Substitutions in a minibinder against copepod glutaredoxin-1

The starting design is an 88-residue helical minibinder that lays its first and third helices against glutaredoxin-1 from Neocopepoda. Every structure and effect on binding here comes from a prediction model, so each is a plausible estimate and none is a measurement.

Target sequence: MTNKDKSYVEGQIKSKKVFVISKTYCPFATKAKDVLKKYDISPENIEILEIDGSEFCEEIQDYMKSLTGARTVPRVFIGGECIGGGSETESLHKSKKLEPMLKNVGAI

Starting binder: NEDEELEELERIARYLARQLRRLKRKFRRNPRAGRYAGRIRRIERRFRRVVRAIARGEGPFLALVRAEERIYQDIDDIKAAIDKLERQ

Modelled complex:
Amino acid sequence: MTNKDKSYVEGQIKSKKVFVISKTYCPFATKAKDVLKKYDISPENIEILEIDGSEFCEEIQDYMKSLTGARTVPRVFIGGECIGGGSETESLHKSKKLEPMLKNVGAI
Amino acid sequence: NEDEELEELERIARYLARQLRRLKRKFRRNPRAGRYAGRIRRIERRFRRVVRAIARGEGPFLALVRAEERIYQDIDDIKAAIDKLERQ
């Protein structure tokens, strides 16, 4: 069983075409996930990590602060680059920029 | 559509209201957290302005969502700072 700690998160950012740090009941995280669902991303290309209840939750949030400038969820990564949170994800979708990003990294 | 957008803004506002109440309880329980009083008051003022804008149908949806996200970030930053004081 793999610990889903800071090292795991770092690895997923580097290896997954889409990676999302989330909390189950956060409405901003729910928005980002709902937007991404519209694109039929293959399961092997996306990983969503729910960190609420994890013993590594604060460690991961502190790492997100240092890496991206914000510790709150969601943190959405496409091709290893943080695109931001829920509002940024929705903005890219509504402006039709999200689909090209996903295609560019091969997620769809 | 506008109805779904309004419902989303209101859902987020209710979530933020709960988070702000929790922050204020945490603040009141920690006598060393006084340095955050001004920041908490400013967050409350900004939150009230956003709630009023939602109720009045003012401003673009994405601008209001971004304002709500910033409030959430500020609440979480202060919560994390107070948590660190409690561990000292």

On binder helix 1, Ile12 rests against target Pro27 and Phe28, and Tyr15 against Pro27, while Glu5 and Glu8 form salt bridges with target Lys94 and Lys31. On helix 3, Tyr72 covers target Cys26, Phe28 and Thr72, and Glu69 hydrogen bonds to target Ser87 and the Gly86 backbone. Binder Leu62 and Arg66 meet the target around Ser91. Toward the other end, binder Asp76 and Arg87 pair with target Arg71 and Glu58. Each candidate is made from the best design so far, the incumbent, and compared with it.

The first candidate, Y72I, underperforms the starting design by a wide margin in silico. The binder loses the ring that lay across target Cys26, Phe28 and Thr72, and can no longer be placed reliably. A shorter, beta-branched hydrophobe may fit this surface poorly.

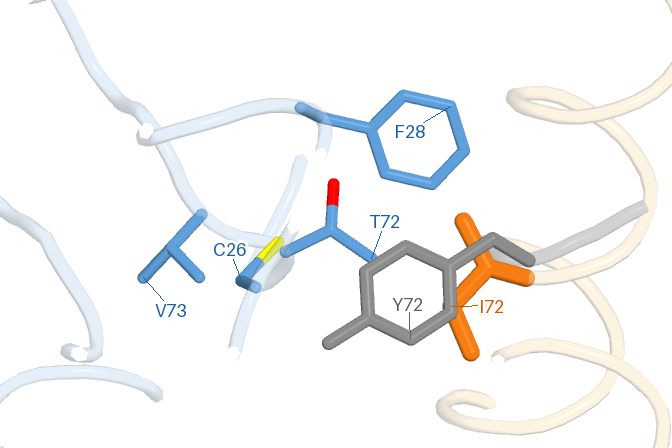
Y72I with target Cys26, Phe28, Thr72 and Val73, showing the old side chain in gray, the new one in orange and target residues in blue. In every panel, a dashed line is a polar contact in that particular model; the text follows the consensus of the predictions, so the two can differ.

R66A, Y72F and Q73F together underperform the incumbent. Binder Ala66 cannot make the arginine's hydrogen bond to target Ser91. Phe72 keeps target Cys26 and Phe28 but loses Thr72, which binder Phe73 touches as the glutamine did. Binder Ile12 also slips off target Pro27. The cost cannot be assigned to any one substitution.

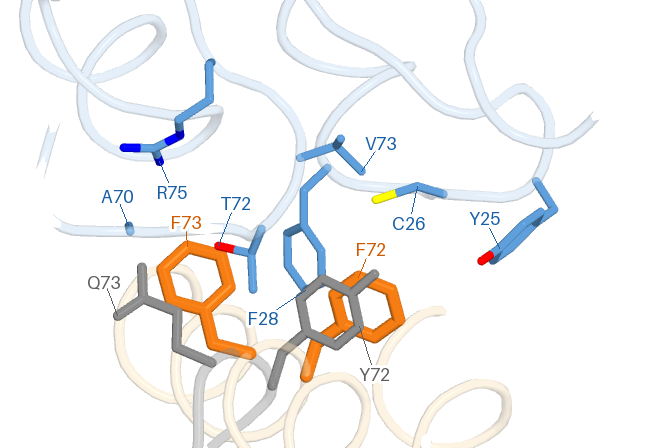
Y72F and Q73F among target residues including Cys26, Phe28 and Thr72.

With E68I, on helix 3, the design underperforms in silico. Glutamate and isoleucine both only graze target Phe28, so the contacts do not explain the drop.

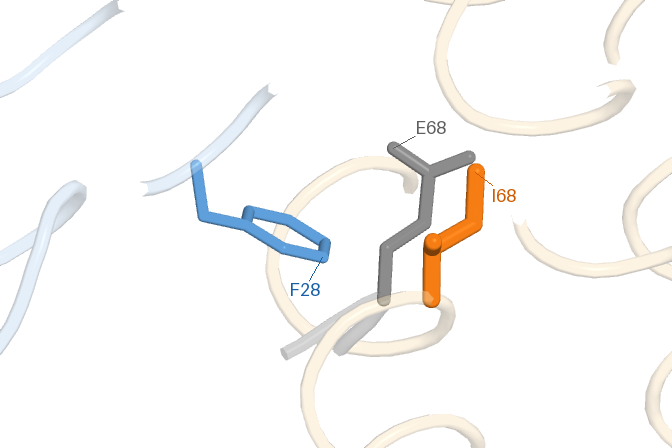
E68I beside target Phe28.

Y72D strongly outperforms the starting design in silico and becomes the incumbent. Binder Asp72 keeps contact with target Phe28 but gives up Cys26 and Thr72, and binder Val65 now reaches Phe28 too. The smaller residue may let helix 3 settle around that ring. Size cannot be the whole reason, given the isoleucine result, and the negative charge may suit a region that includes target Arg71, although no salt bridge from Asp72 appears.

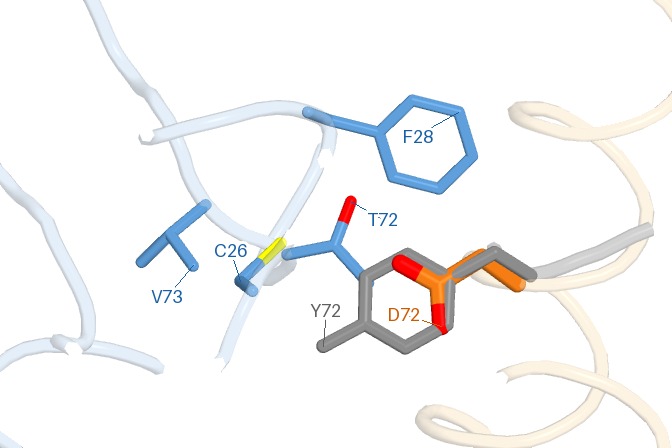
Y72D with target Cys26, Phe28, Thr72 and Val73.

Q19R, on helix 1, falls far below the new incumbent. Binder Gln19 only brushes target Tyr25, yet with arginine the model finds no dependable arrangement of the complex. Extra length or positive charge may be unwelcome at this edge, but so faint a contact says little.

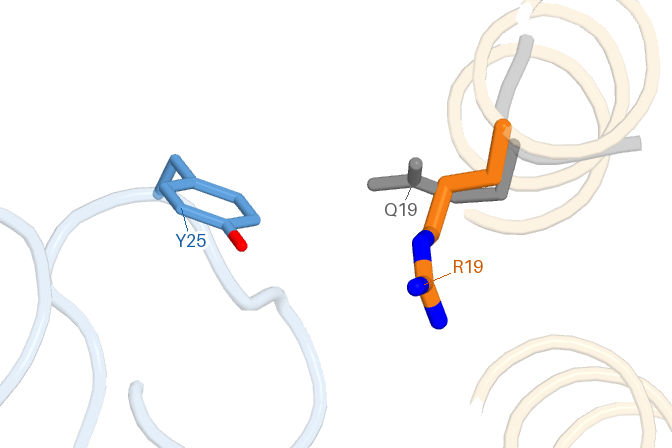
Q19R near target Tyr25.

A candidate combining E8F, F61I and D76A underperforms severely in silico. In the incumbent, binder Glu8 forms a salt bridge with target Lys31, Asp76 pairs with target Arg71 and hydrogen bonds to Gln61, and binder Phe61 skims target Glu90 and Lys94. The variant's placement is uncertain. Removing both acids is a plausible cause, though no substitution is isolated.

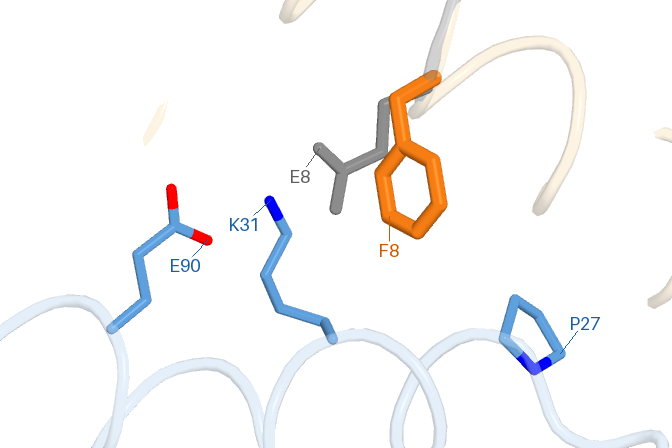
E8F, with the variant laid onto the earlier design's pose, beside target Pro27, Lys31 and Glu90.

For I12Y, the predicted result is far worse than the incumbent. Binder Ile12 fits against target Pro27 and Phe28, a nonpolar patch suited to a compact aliphatic group. With tyrosine no trustworthy docking emerges, which suggests too little room for a large ring with a polar tip.

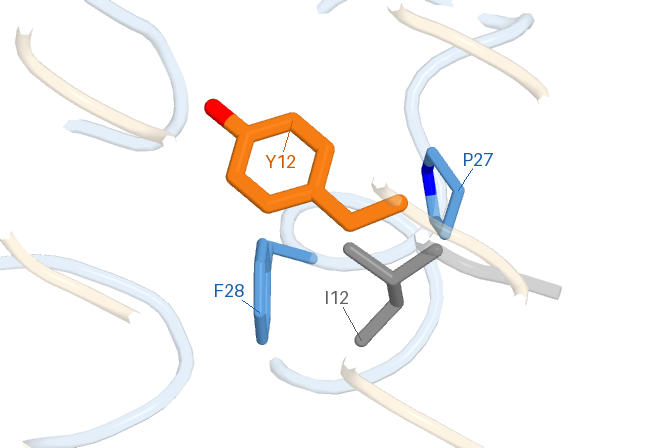
I12Y with target Pro27 and Phe28.

F61H underperforms heavily in silico. Binder Phe61 lies at the fringe of target Glu90 and Lys94, whereas His61 meets target Phe28 with the binder in a different pose. The new contact therefore reflects a rearranged interface, and the more hydrophobic phenylalanine may help favor the earlier arrangement.

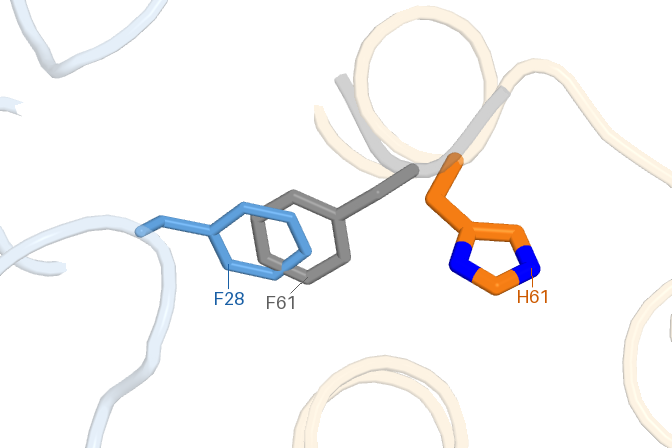
F61H and target Phe28, with the old binder laid onto the new pose.

R66A alone greatly underperforms the incumbent. Binder Arg66 by now makes only glancing contact with target Ser87 and Ser91, and alanine retains just a trace with Ser87. Elsewhere, binder Val65 leaves target Phe28 and binder Glu69 loses its packing against target Ser87. The effect seems indirect, perhaps a shift in how helix 3 is seated.

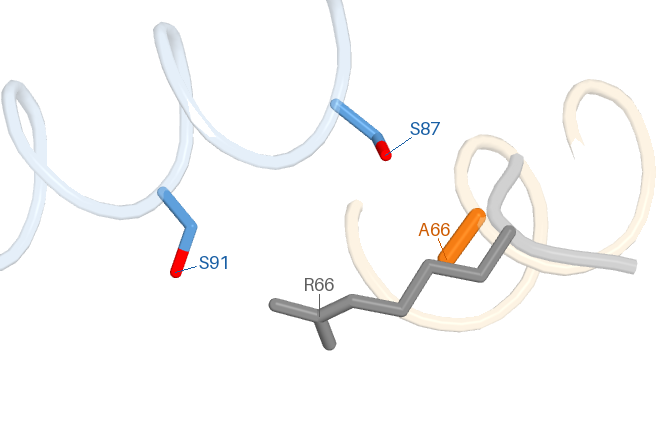
R66A with target Ser87 and Ser91.

R87N performs on a par with the incumbent and is not kept. Binder Arg87 forms a salt bridge with target Glu58, while asparagine finds no lasting partner. This pair at the end of helix 3 appears to contribute little, as is common for exposed salt bridges.

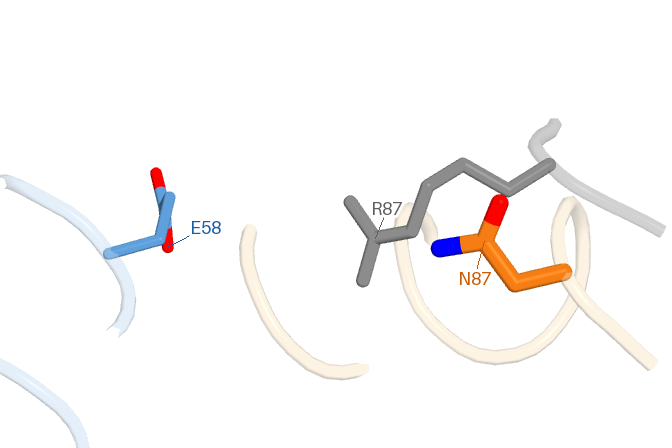
R87N and target Glu58.

E68L outperforms in silico and is carried forward alongside Y72D. Binder Glu68 already lies against target Phe28 in this background, and leucine keeps that contact, presumably offering the ring a better nonpolar partner. Isoleucine here underperformed, perhaps because its beta branching suits a helix less well, or because it was tried alongside Tyr72, when position 68 hardly reached the ring.

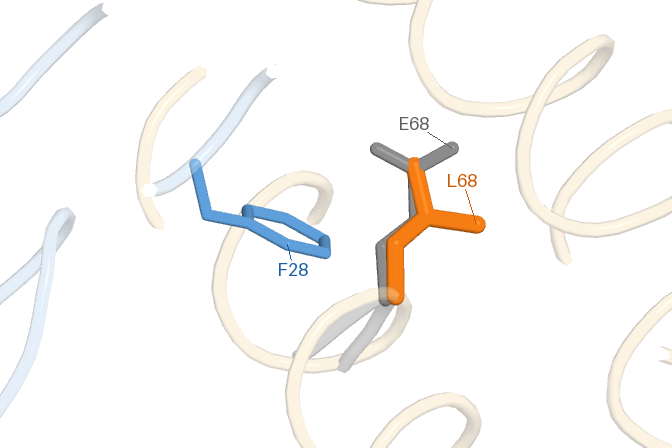
E68L beside target Phe28.

D72K underperforms by a large margin. Binder Asp72 sits against target Phe28, and with lysine the complex has no well-defined placement. This fits the idea that the site prefers a short acid, since a long cation could be crowded or repelled by nearby basic target residues.

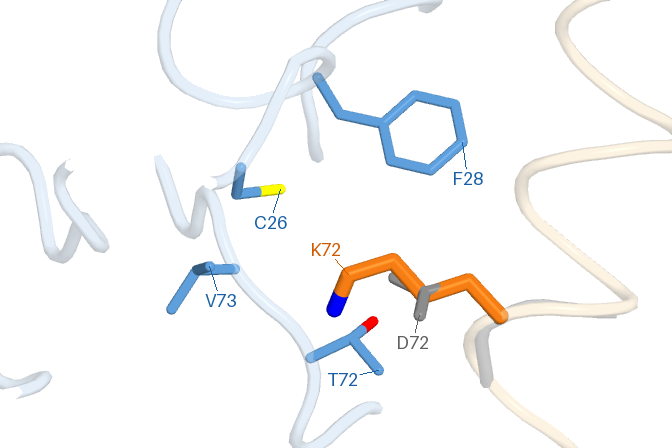
D72K, with the variant laid onto the earlier design's pose, near target Cys26, Phe28, Thr72 and Val73.

Y15M leaves the design far behind the incumbent in silico. Binder Tyr15 spans target Tyr25, Cys26 and Pro27, while methionine lies against Pro27 and Phe28. Binder Glu69 loses its packing with target Ser87, and binder Asp76 its hydrogen bond to target Gln61. Binder Glu8 moves clear of the like charge on target Glu90, but this does not compensate. The broad ring at position 15 may help position the whole binder.

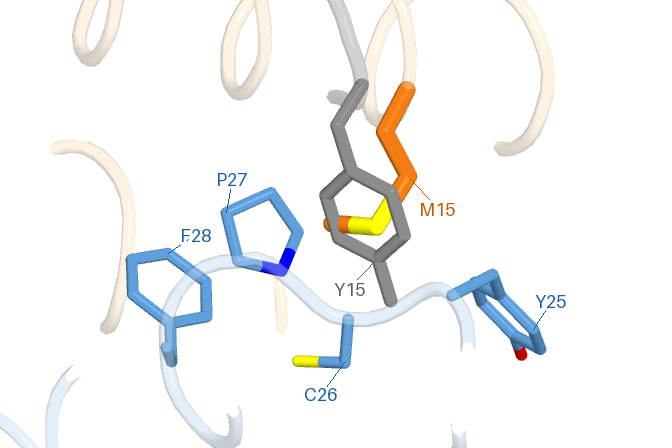
Y15M with target Tyr25, Cys26, Pro27 and Phe28.

V65L, R66A and D76E jointly outperform in silico, and all three enter the incumbent. Where binder Val65 touched only target Phe28, Leu65 also reaches Ser87 and Glu90. Binder Ala66 remains marginal to target Ser87. Binder Glu76 stays against target Arg71 and Thr72 but lacks the aspartate's salt bridge to Arg71 and hydrogen bond to Gln61.

Elsewhere, binder Leu16, Phe61 and Leu62 gain packing with target Phe28, Glu90 and Lys94, respectively, and binder Glu8 is no longer close to Glu90. Binder Tyr15 loses target Cys26, and binder Glu69 its packing with target Ser87. The longer leucine may make up for R66A, which was very costly alone, but these substitutions can only be credited as a group.

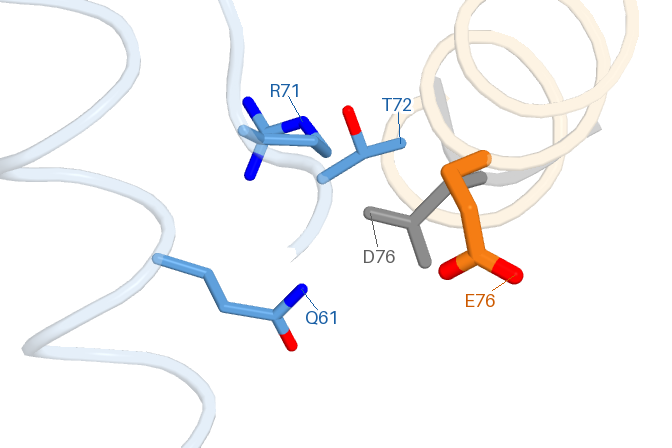
D76E with target Gln61, Arg71 and Thr72.

E5D makes no appreciable difference in silico, and the incumbent stays. Binder Glu5 forms a salt bridge with target Lys94, which the shorter aspartate scarcely reaches. This peripheral pair also seems dispensable.

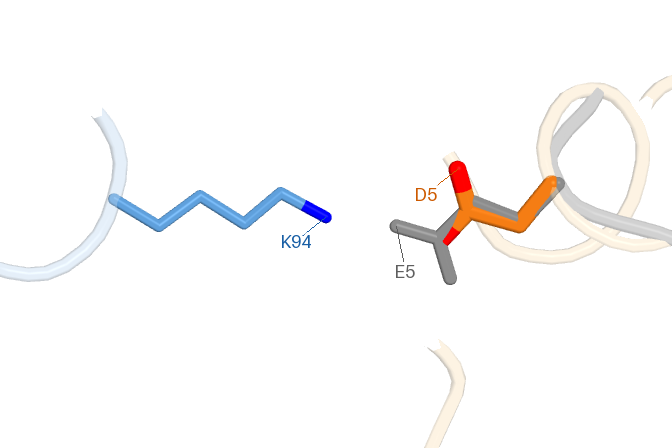
E5D and target Lys94.

E76Q comes out level with the incumbent and is not adopted. Binder glutamate and glutamine both lie along target Arg71 and Thr72, suggesting that position 76 does not need a charge in this design.

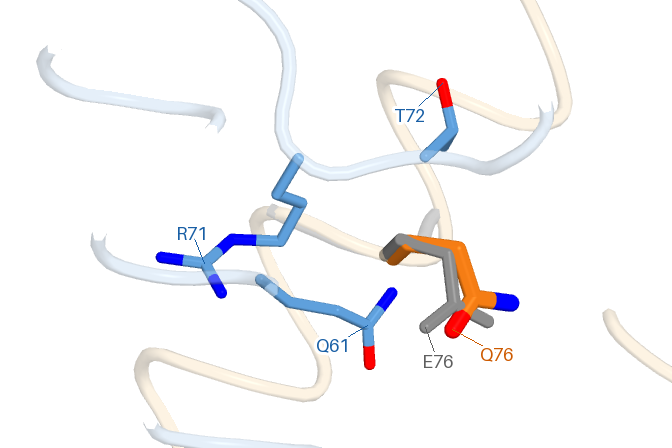
E76Q with target Gln61, Arg71 and Thr72.

The best design overall carries V65L, R66A, E68L, Y72D and D76E. It far outperforms the start in silico, and its interface is predicted with confidence.

Final binder: NEDEELEELERIARYLARQLRRLKRKFRRNPRAGRYAGRIRRIERRFRRVVRAIARGEGPFLALLAALERIDQDIEDIKAAIDKLERQ

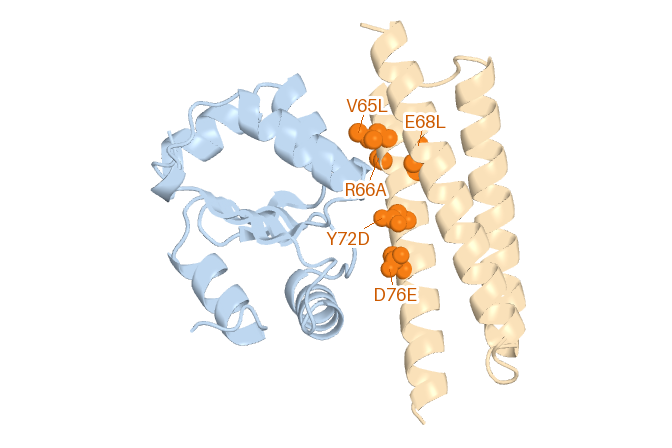
The whole final complex, with the target in pale blue, the binder in pale orange and the side chains that differ from the start as orange spheres.

The predictions favor a binder that surrounds target Phe28 with medium-sized aliphatic side chains, here Ile12, Leu16, Leu65 and Leu68. They favor tyrosine at binder position 15 against target Tyr25 and Pro27, phenylalanine at 61 beside target Glu90 and Lys94, and a short acid at 72, the one substitution to give a large gain. Binder Glu69, never varied, supplies hydrogen bonds to target Gly86 and Ser87. Binder position 76 accepts glutamate or glutamine along target Arg71 and Thr72, while binder Asp77, also untested, pairs with target Lys65 and Arg71. The outlying salt bridges from binder positions 5 and 87 can each be lost at little predicted cost.

On the binder, the predictions disfavor tyrosine at 12, methionine at 15, histidine at 61, positive charge at 19 or 72, and isoleucine at 68 or 72 in the backgrounds tried. They also disfavor removing the acids at 8 and 76 along with Phe61. Alanine at 66 fares well only in the design that also carries Leu65, Leu68 and Glu76, so it should be judged together with its neighbors on the helix.